# Sequence changes in a minibinder against ribonuclease VapC

Target, ribonuclease VapC from Alphaproteobacteria: MIVDTNVLVRAWSGDDERQALQARSQITAAERVFVSNTALCEFVWVARQIYRQKRVDIAQAIRLLIADERIIVDRPAIEEGLAFLDAGGDFADGVIEFEGRKLGGDTFVTFDKRAASIIRAKGRECVLLSAD

Starting binder: MTKEEYVKKYTEIAKKDIENGVDVDPNILFVLLAFMALGDVSKDPEIKIDEDESYFSFAKEVAEEAKKEVKKYLKELKKNQ

Computed backbone of the complex, before any changes:
Amino acid sequence: MIVDTNVLVRAWSGDDERQALQARSQITAAERVFVSNTALCEFVWVARQIYRQKRVDIAQAIRLLIADERIIVDRPAIEEGLAFLDAGGDFADGVIEFEGRKLGGDTFVTFDKRAASIIRAKGRECVLLSAD
Amino acid sequence: MTKEEYVKKYTEIAKKDIENGVDVDPNILFVLLAFMALGDVSKDPEIKIDEDESYFSFAKEVAEEAKKEVKKYLKELKKNQ
């Protein structure tokens, strides 16, 4: 079973009891639940921006999610996203950088000072652009 | 709400799912309940945590207790079959 972002949000938020029940029913009944990098990045964005969840809370929740072997994710990508959350960055930036490296890229280019700092601390190549 | 009230809330949600024929895996259910509890607890003005603590620890405790109640309920259902 492949889940989209809204299925995860409905299972998590409980804002709509009917949709939450449907989402829980599908996830709990599945033998394997595949969560794409895109879906998880969107989920984290919703949790951060709409529901104002703390980075530490989201990181712990994701670690719990992916610890279950029935939840199938791109684990190396998700670990990079979690490392960004732990460092005070954005989950999606870690996933984006990993995906680029997996395709053969070697230099992360960003306007974000925090993201650049995190990548450079890992010994990876990064170009920080200015918005001024 | 108190911790006990949250545990009751999520236990009843899970029991209703089982009664509606959902094949509930307790481990996946625990993950989903922890996620739901995190959302609810972080918005609850009666839940007070220190600045350096997280809502997830409380949410996880609630979900763990609800999971225990659900496992007990599932075991009782098997005895009555």

All structures and all shifts in binding described here are computed predictions, and none has been checked by experiment.

(1) M36Y is predicted to bind worse than the starting design. In the binder's second helix, M36 lies against target R24. The tyrosine candidate cannot be placed reliably on the target, so its contacts are unknown, but a rigid aromatic ring may fit less easily beside the arginine than flexible methionine does. M36 stays.

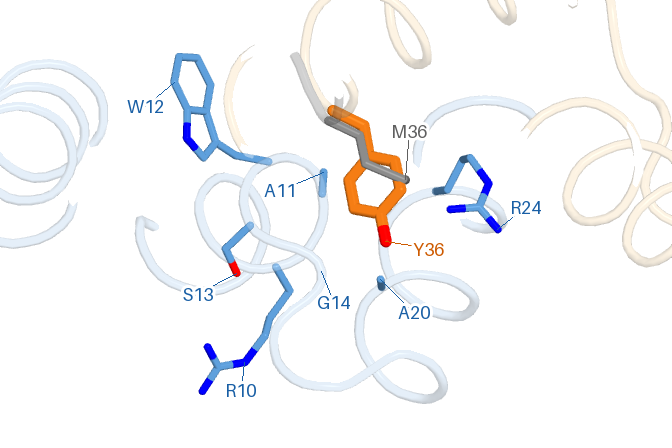
M36Y near target R10, A11, W12, S13, G14, A20 and R24, with the old side chain gray, the new one orange and target residues blue. The close-ups each come from a single predicted structure, whose polar contacts are dashed; the text follows the consensus of the predictions, so the two can differ.

(2) D17Y/V31I/S54R is strongly disfavored by the calculation. In the starting binder, D17 forms a salt bridge with target R24, V31 contacts target L64 and L65, and loop residue S54 hydrogen-bonds to target D57. No dependable complex emerges for the candidate. Losing the charge at 17 or adding bulk at 31 or 54 could each be responsible, and none of the changes is kept.

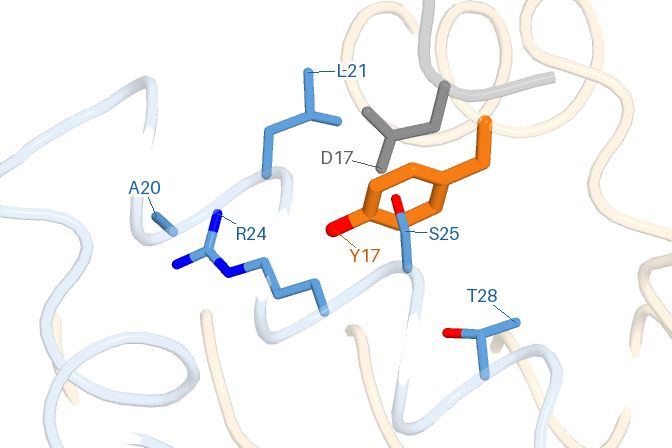
D17Y with target A20, L21, R24, S25 and T28.

(3) G39V is predicted to bind much more tightly and becomes the best design so far. Glycine at this position in the second helix only grazes target W12 and Q53, whereas valine rests against W12. The gain plausibly comes from covering the tryptophan with a small hydrophobic side chain. Elsewhere, binder L29, L33 and M36 gain contacts with target T28, R24 and G14, respectively, while others lapse, including that of binder F30 with target L64.

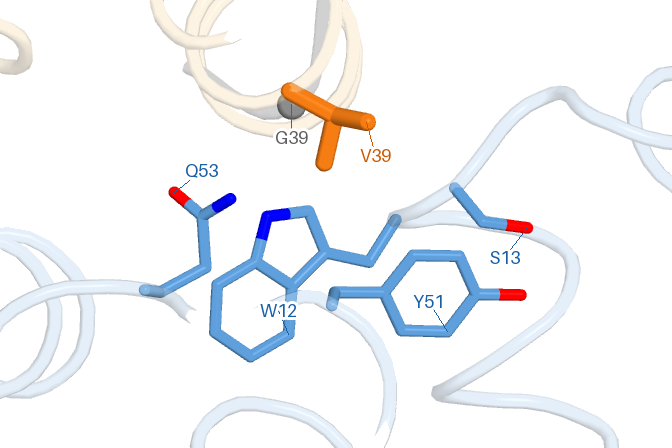
G39V with target W12, S13, Y51 and Q53.

(4) F56L/S57A/K60L is far less likely to bind, by the model, than the best design so far. Near the start of the binder's third helix, F56 lies against target D57, Q60, A61 and L64 and makes a backbone hydrogen bond to D57. Binder S57 and K60 only brush the target. The candidate's binding geometry is uncertain. Leucine may cover this patch less fully than phenylalanine, although the combined changes do not establish that.

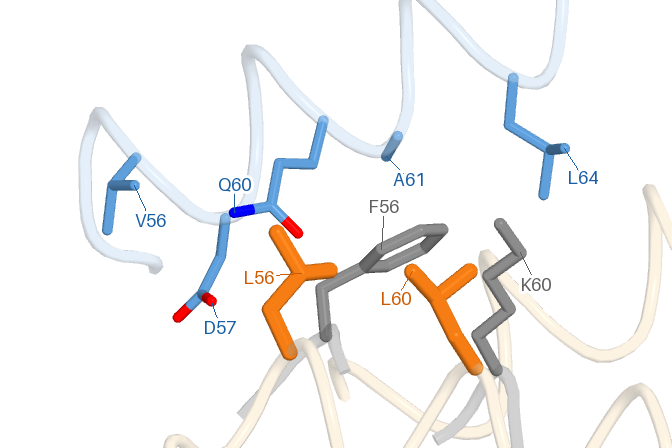
F56L and K60L, with the candidate laid onto the earlier design's pose, beside target V56, D57, Q60, A61 and L64.

(5) I28E/M36H/F56I is predicted to bind far worse. In the best design so far, I28 contacts target T28, D68 and I71, while M36 touches target G14 and R24 and shares a backbone-to-backbone hydrogen bond with target W12. The candidate has no trustworthy placement. Glutamate could be repelled by target D68, histidine is more polar than methionine, and isoleucine lacks the ring of binder F56, but these effects cannot be separated.

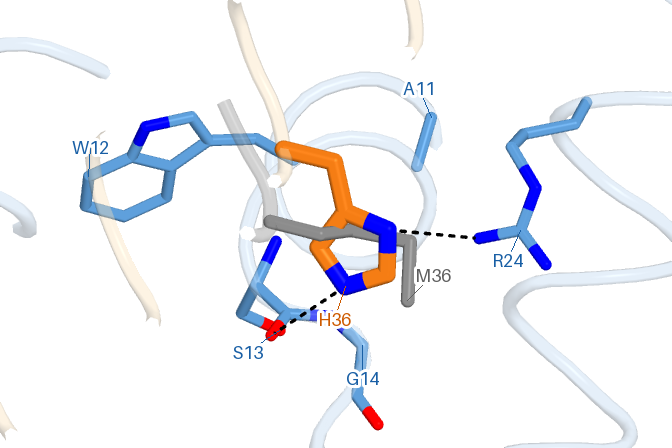
M36H with target A11, W12, S13, G14 and R24.

(6) With A37V/V39G, the modelled interface deteriorates sharply. Binder position 37 makes no persistent target contact as either residue. Restoring glycine at 39 reduces the packing on target W12 to a glancing touch, and the backbone hydrogen bond between binder M36 and that tryptophan disappears. Together with candidate 3, this points to the loss of V39 as the likely cause. V39 is retained.

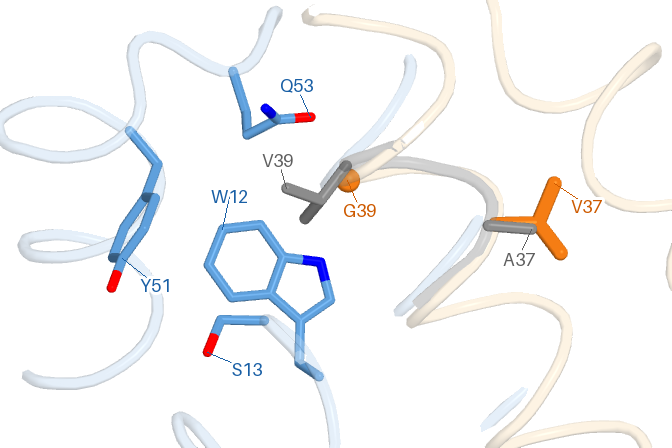
V39G and A37V with target W12, S13, Y51 and Q53.

(7) The calculation strongly disfavors L29N/F56N. Binder L29 ordinarily lies against target T28, and binder F56 covers the patch around target A61 and L64. Both changes replace a hydrophobic side chain with a smaller, polar amide, which would probably be costly to bury. The model gives no reliable arrangement of the complex, and neither change can be blamed alone.

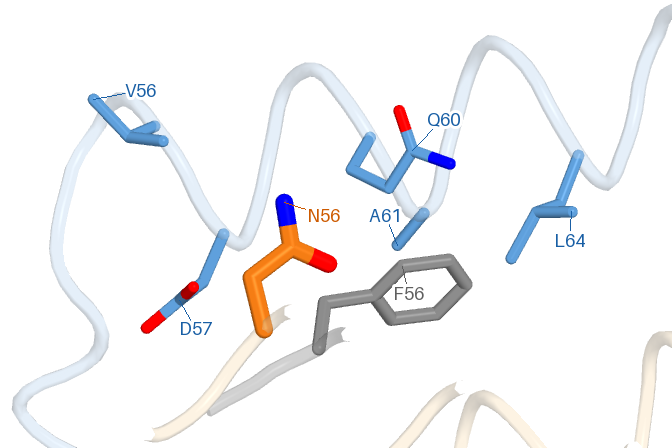
F56N with target V56, D57, Q60, A61 and L64.

(8) Y10F/L29A/Y55N is predicted to bind better, and these changes join G39V in the best design so far. Position 10, in the binder's first helix, has no lasting target contact before or after. A29 only skims target T28, where leucine packs, and N55 preserves the backbone hydrogen bond to target D57. New hydrogen bonds link the backbone of binder D23 to target T28, and binder N27 and the I28 backbone to target D68, while binder L33 leaves target R24. A smaller residue at 29 may let this region settle closer, but no change is isolated.

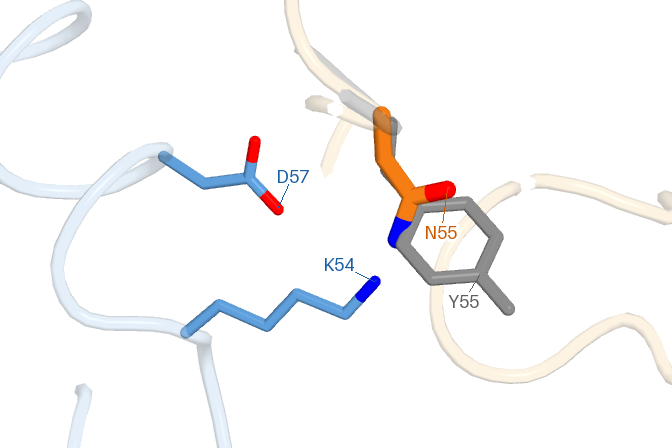
Y55N with target K54 and D57.

(9) N55R/F56R is predicted to bind much more weakly. Both original binder residues make backbone hydrogen bonds to target D57, and F56 also supplies hydrophobic packing. The new contacts cannot be assigned with confidence. Although arginine might seem a good partner for an aspartate, adjacent positive charges probably suit neither nearby target K54 nor the nonpolar surface of target A61 and L64.

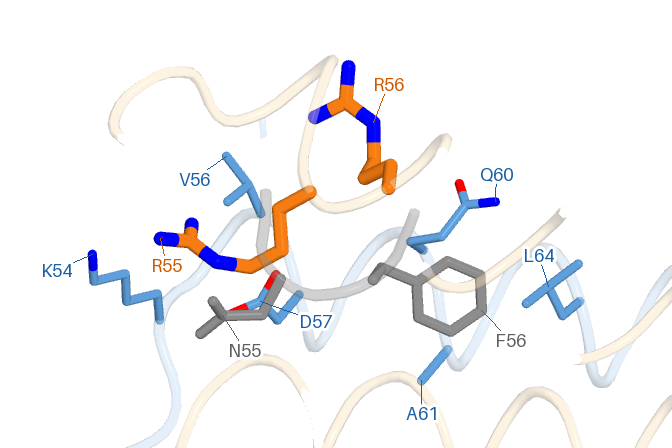
F56R and N55R with target K54, V56, D57, Q60, A61 and L64.

(10) K48S/I49K is favored by the calculation and is carried forward into the best design so far. Both positions lie in the loop between the binder's second and third helices, where neither original residue holds a steady target contact. S48 now brushes target K54, K49 remains unengaged, and binder V39 loses a contact with target Y51. Moving a positive charge away from target K54 might help, but the contacts do not explain the gain.

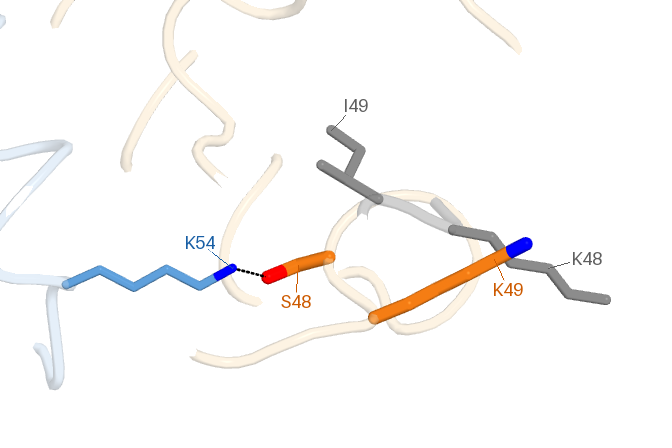
K48S and I49K near target K54, with the old binder laid onto the new pose.

(11) By the model, N20I/I28T/F56S is far less likely to bind. Binder N20 contacts target L21, I28 sits among target T28, D68 and I71, and F56 lies on target Q60, A61 and L64. The candidate's position on the target is unresolved. Threonine and serine would offer less hydrophobic surface at 28 and 56, a plausible cause, though a contribution from N20I cannot be excluded.

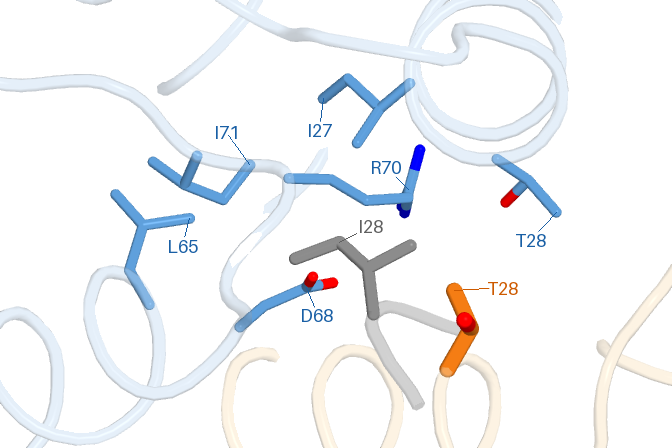
I28T with target I27, T28, L65, D68, R70 and I71.

(12) D17Q/N27R/V31M is predicted to bind more weakly. Binder Q17 touches target L21 but lacks the aspartate's salt bridge to target R24. Binder R27 hydrogen-bonds to the backbone of target A67, replacing the asparagine's bond to D68. Binder M31 reaches beyond target L64 to L65 and D68, yet the backbone bond from binder D23 to target T28 is lost. The broader packing apparently does not compensate for the missing polar interactions, and the changes are dropped.

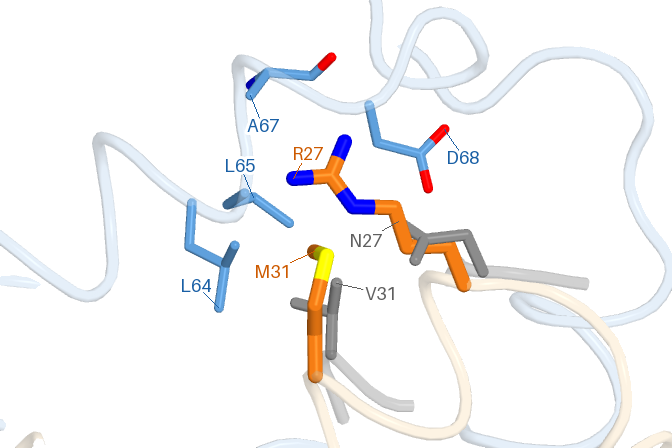
V31M and N27R with target L64, L65, A67 and D68.

(13) K60L leaves predicted binding about the same and is not adopted. Lysine at this position in the binder's third helix makes no sustained target contact, and leucine only just reaches target L64. The position therefore seems peripheral. Although the background differs, this suggests that the loss in candidate 4 arises from F56L, S57A or both.

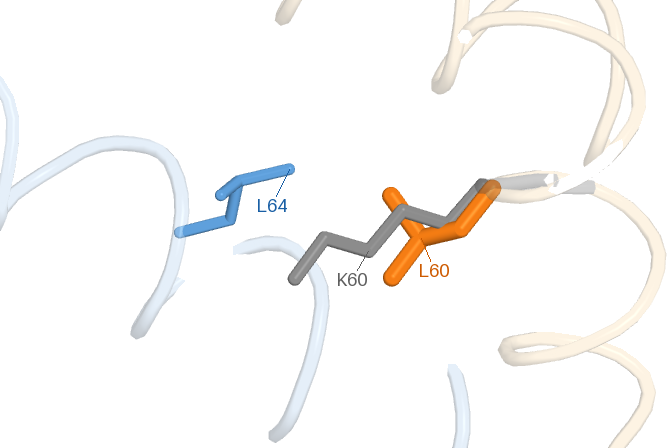
K60L with target L64.

(14) The modelled interface deteriorates with N27P/E51P/S54P. Binder P27 loses the asparagine's hydrogen bond to target D68. Binder P54 still rests on target V56 but gives up the serine's hydrogen bonds to target D57 and Q60, while position 51 only grazes target K54 either way. Binder V39 regains contact with target Y51. Proline cannot donate these hydrogen bonds and also constrains the backbone, and either property could account for the decline.

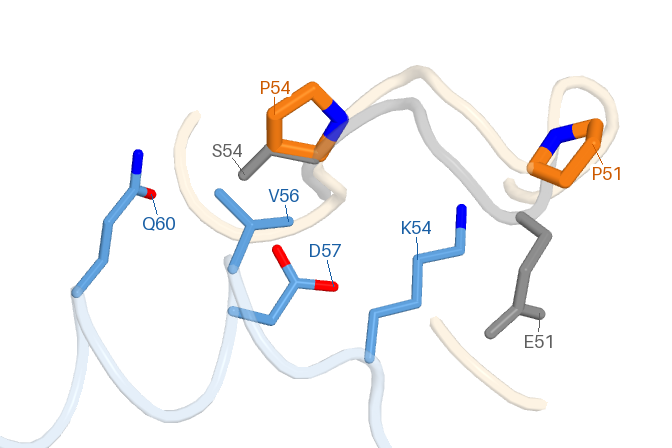
S54P and E51P with target K54, V56, D57 and Q60.

(15) V41I is neither favored nor disfavored by the calculation. Neither residue at this position in the second helix engages the target consistently. Contacts appear in the following loop, including a backbone hydrogen bond from binder S48 to target K54 and a salt bridge from binder E51 to target R48, but they bring no clear predicted benefit. V41 stays.

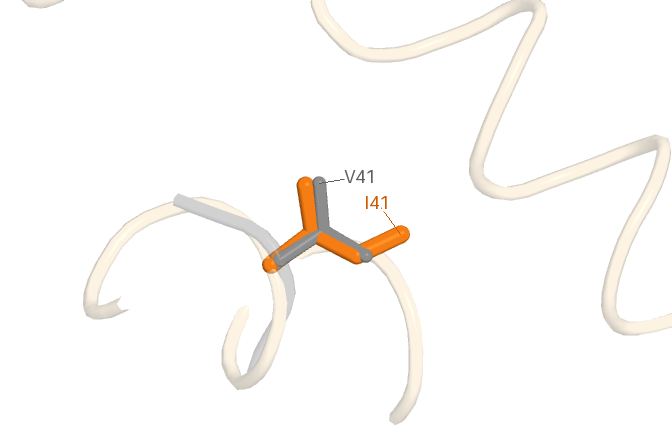
V41I, with no target residue close enough to be drawn.

(16) L32H/S48M is predicted to bind far worse. Binder L32, in the second helix, nestles against target A11, R24 and I27. Histidine keeps contact with R24 and I27 and hydrogen-bonds to target W12 and T28, but no longer touches A11. Binder M48 makes no stable contact, and the hydrogen bonds from binder D23 and N27 to target T28 and D68 are lost. A polar ring in a largely hydrophobic site may disturb the neighboring interface, although S48M could also contribute.

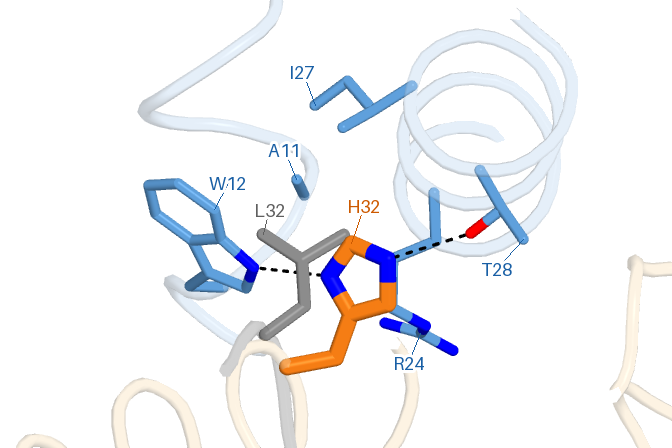
L32H with target A11, W12, R24, I27 and T28.

The best design overall is candidate 10, which carries Y10F/L29A/G39V/K48S/I49K/Y55N. It is predicted to bind far better than the starting design, and its interface is modelled with confidence.

Final binder: MTKEEYVKKFTEIAKKDIENGVDVDPNIAFVLLAFMALVDVSKDPEISKDEDESNFSFAKEVAEEAKKEVKKYLKELKKNQ

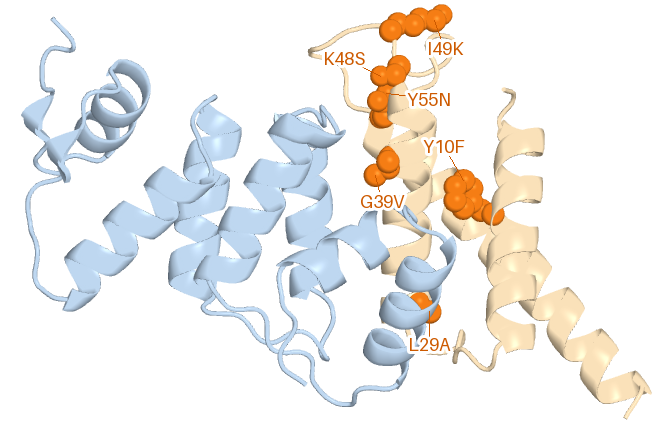
The whole final complex, with the target pale blue, the binder pale orange and the side chains that differ from the start as orange spheres.

Against this target, the predictions favor a hydrophobic face on the binder's second helix. I28 meets target T28 and I71, V31 meets target L64, L32 meets target A11 and I27, F35 meets target W12, A61 and L65, and M36 meets target G14 and R24. The clearest single gain comes from valine in place of glycine at 39, against target W12. From the third helix, F56 adds an aromatic ring over target Q60, A61 and L64. Every candidate that replaces it is strongly disfavored, though each also carries other changes.

Around this core, the favored designs keep short polar side chains: binder D17 paired with target R24, N27 with target D68, and S54 with target D57 and Q60. Backbone hydrogen bonds to target W12, T28, K54, D57 and D68 accompany them. The predictions argue against glycine at binder position 39 and tyrosine at 36. On the less direct evidence of combined changes, they also argue against polar residues at 28, 32 or 56, smaller aliphatic residues at 56, and replacements that break the surrounding polar pairs. The more hydrophobic residues tried at 41 and 60 offer no predicted advantage.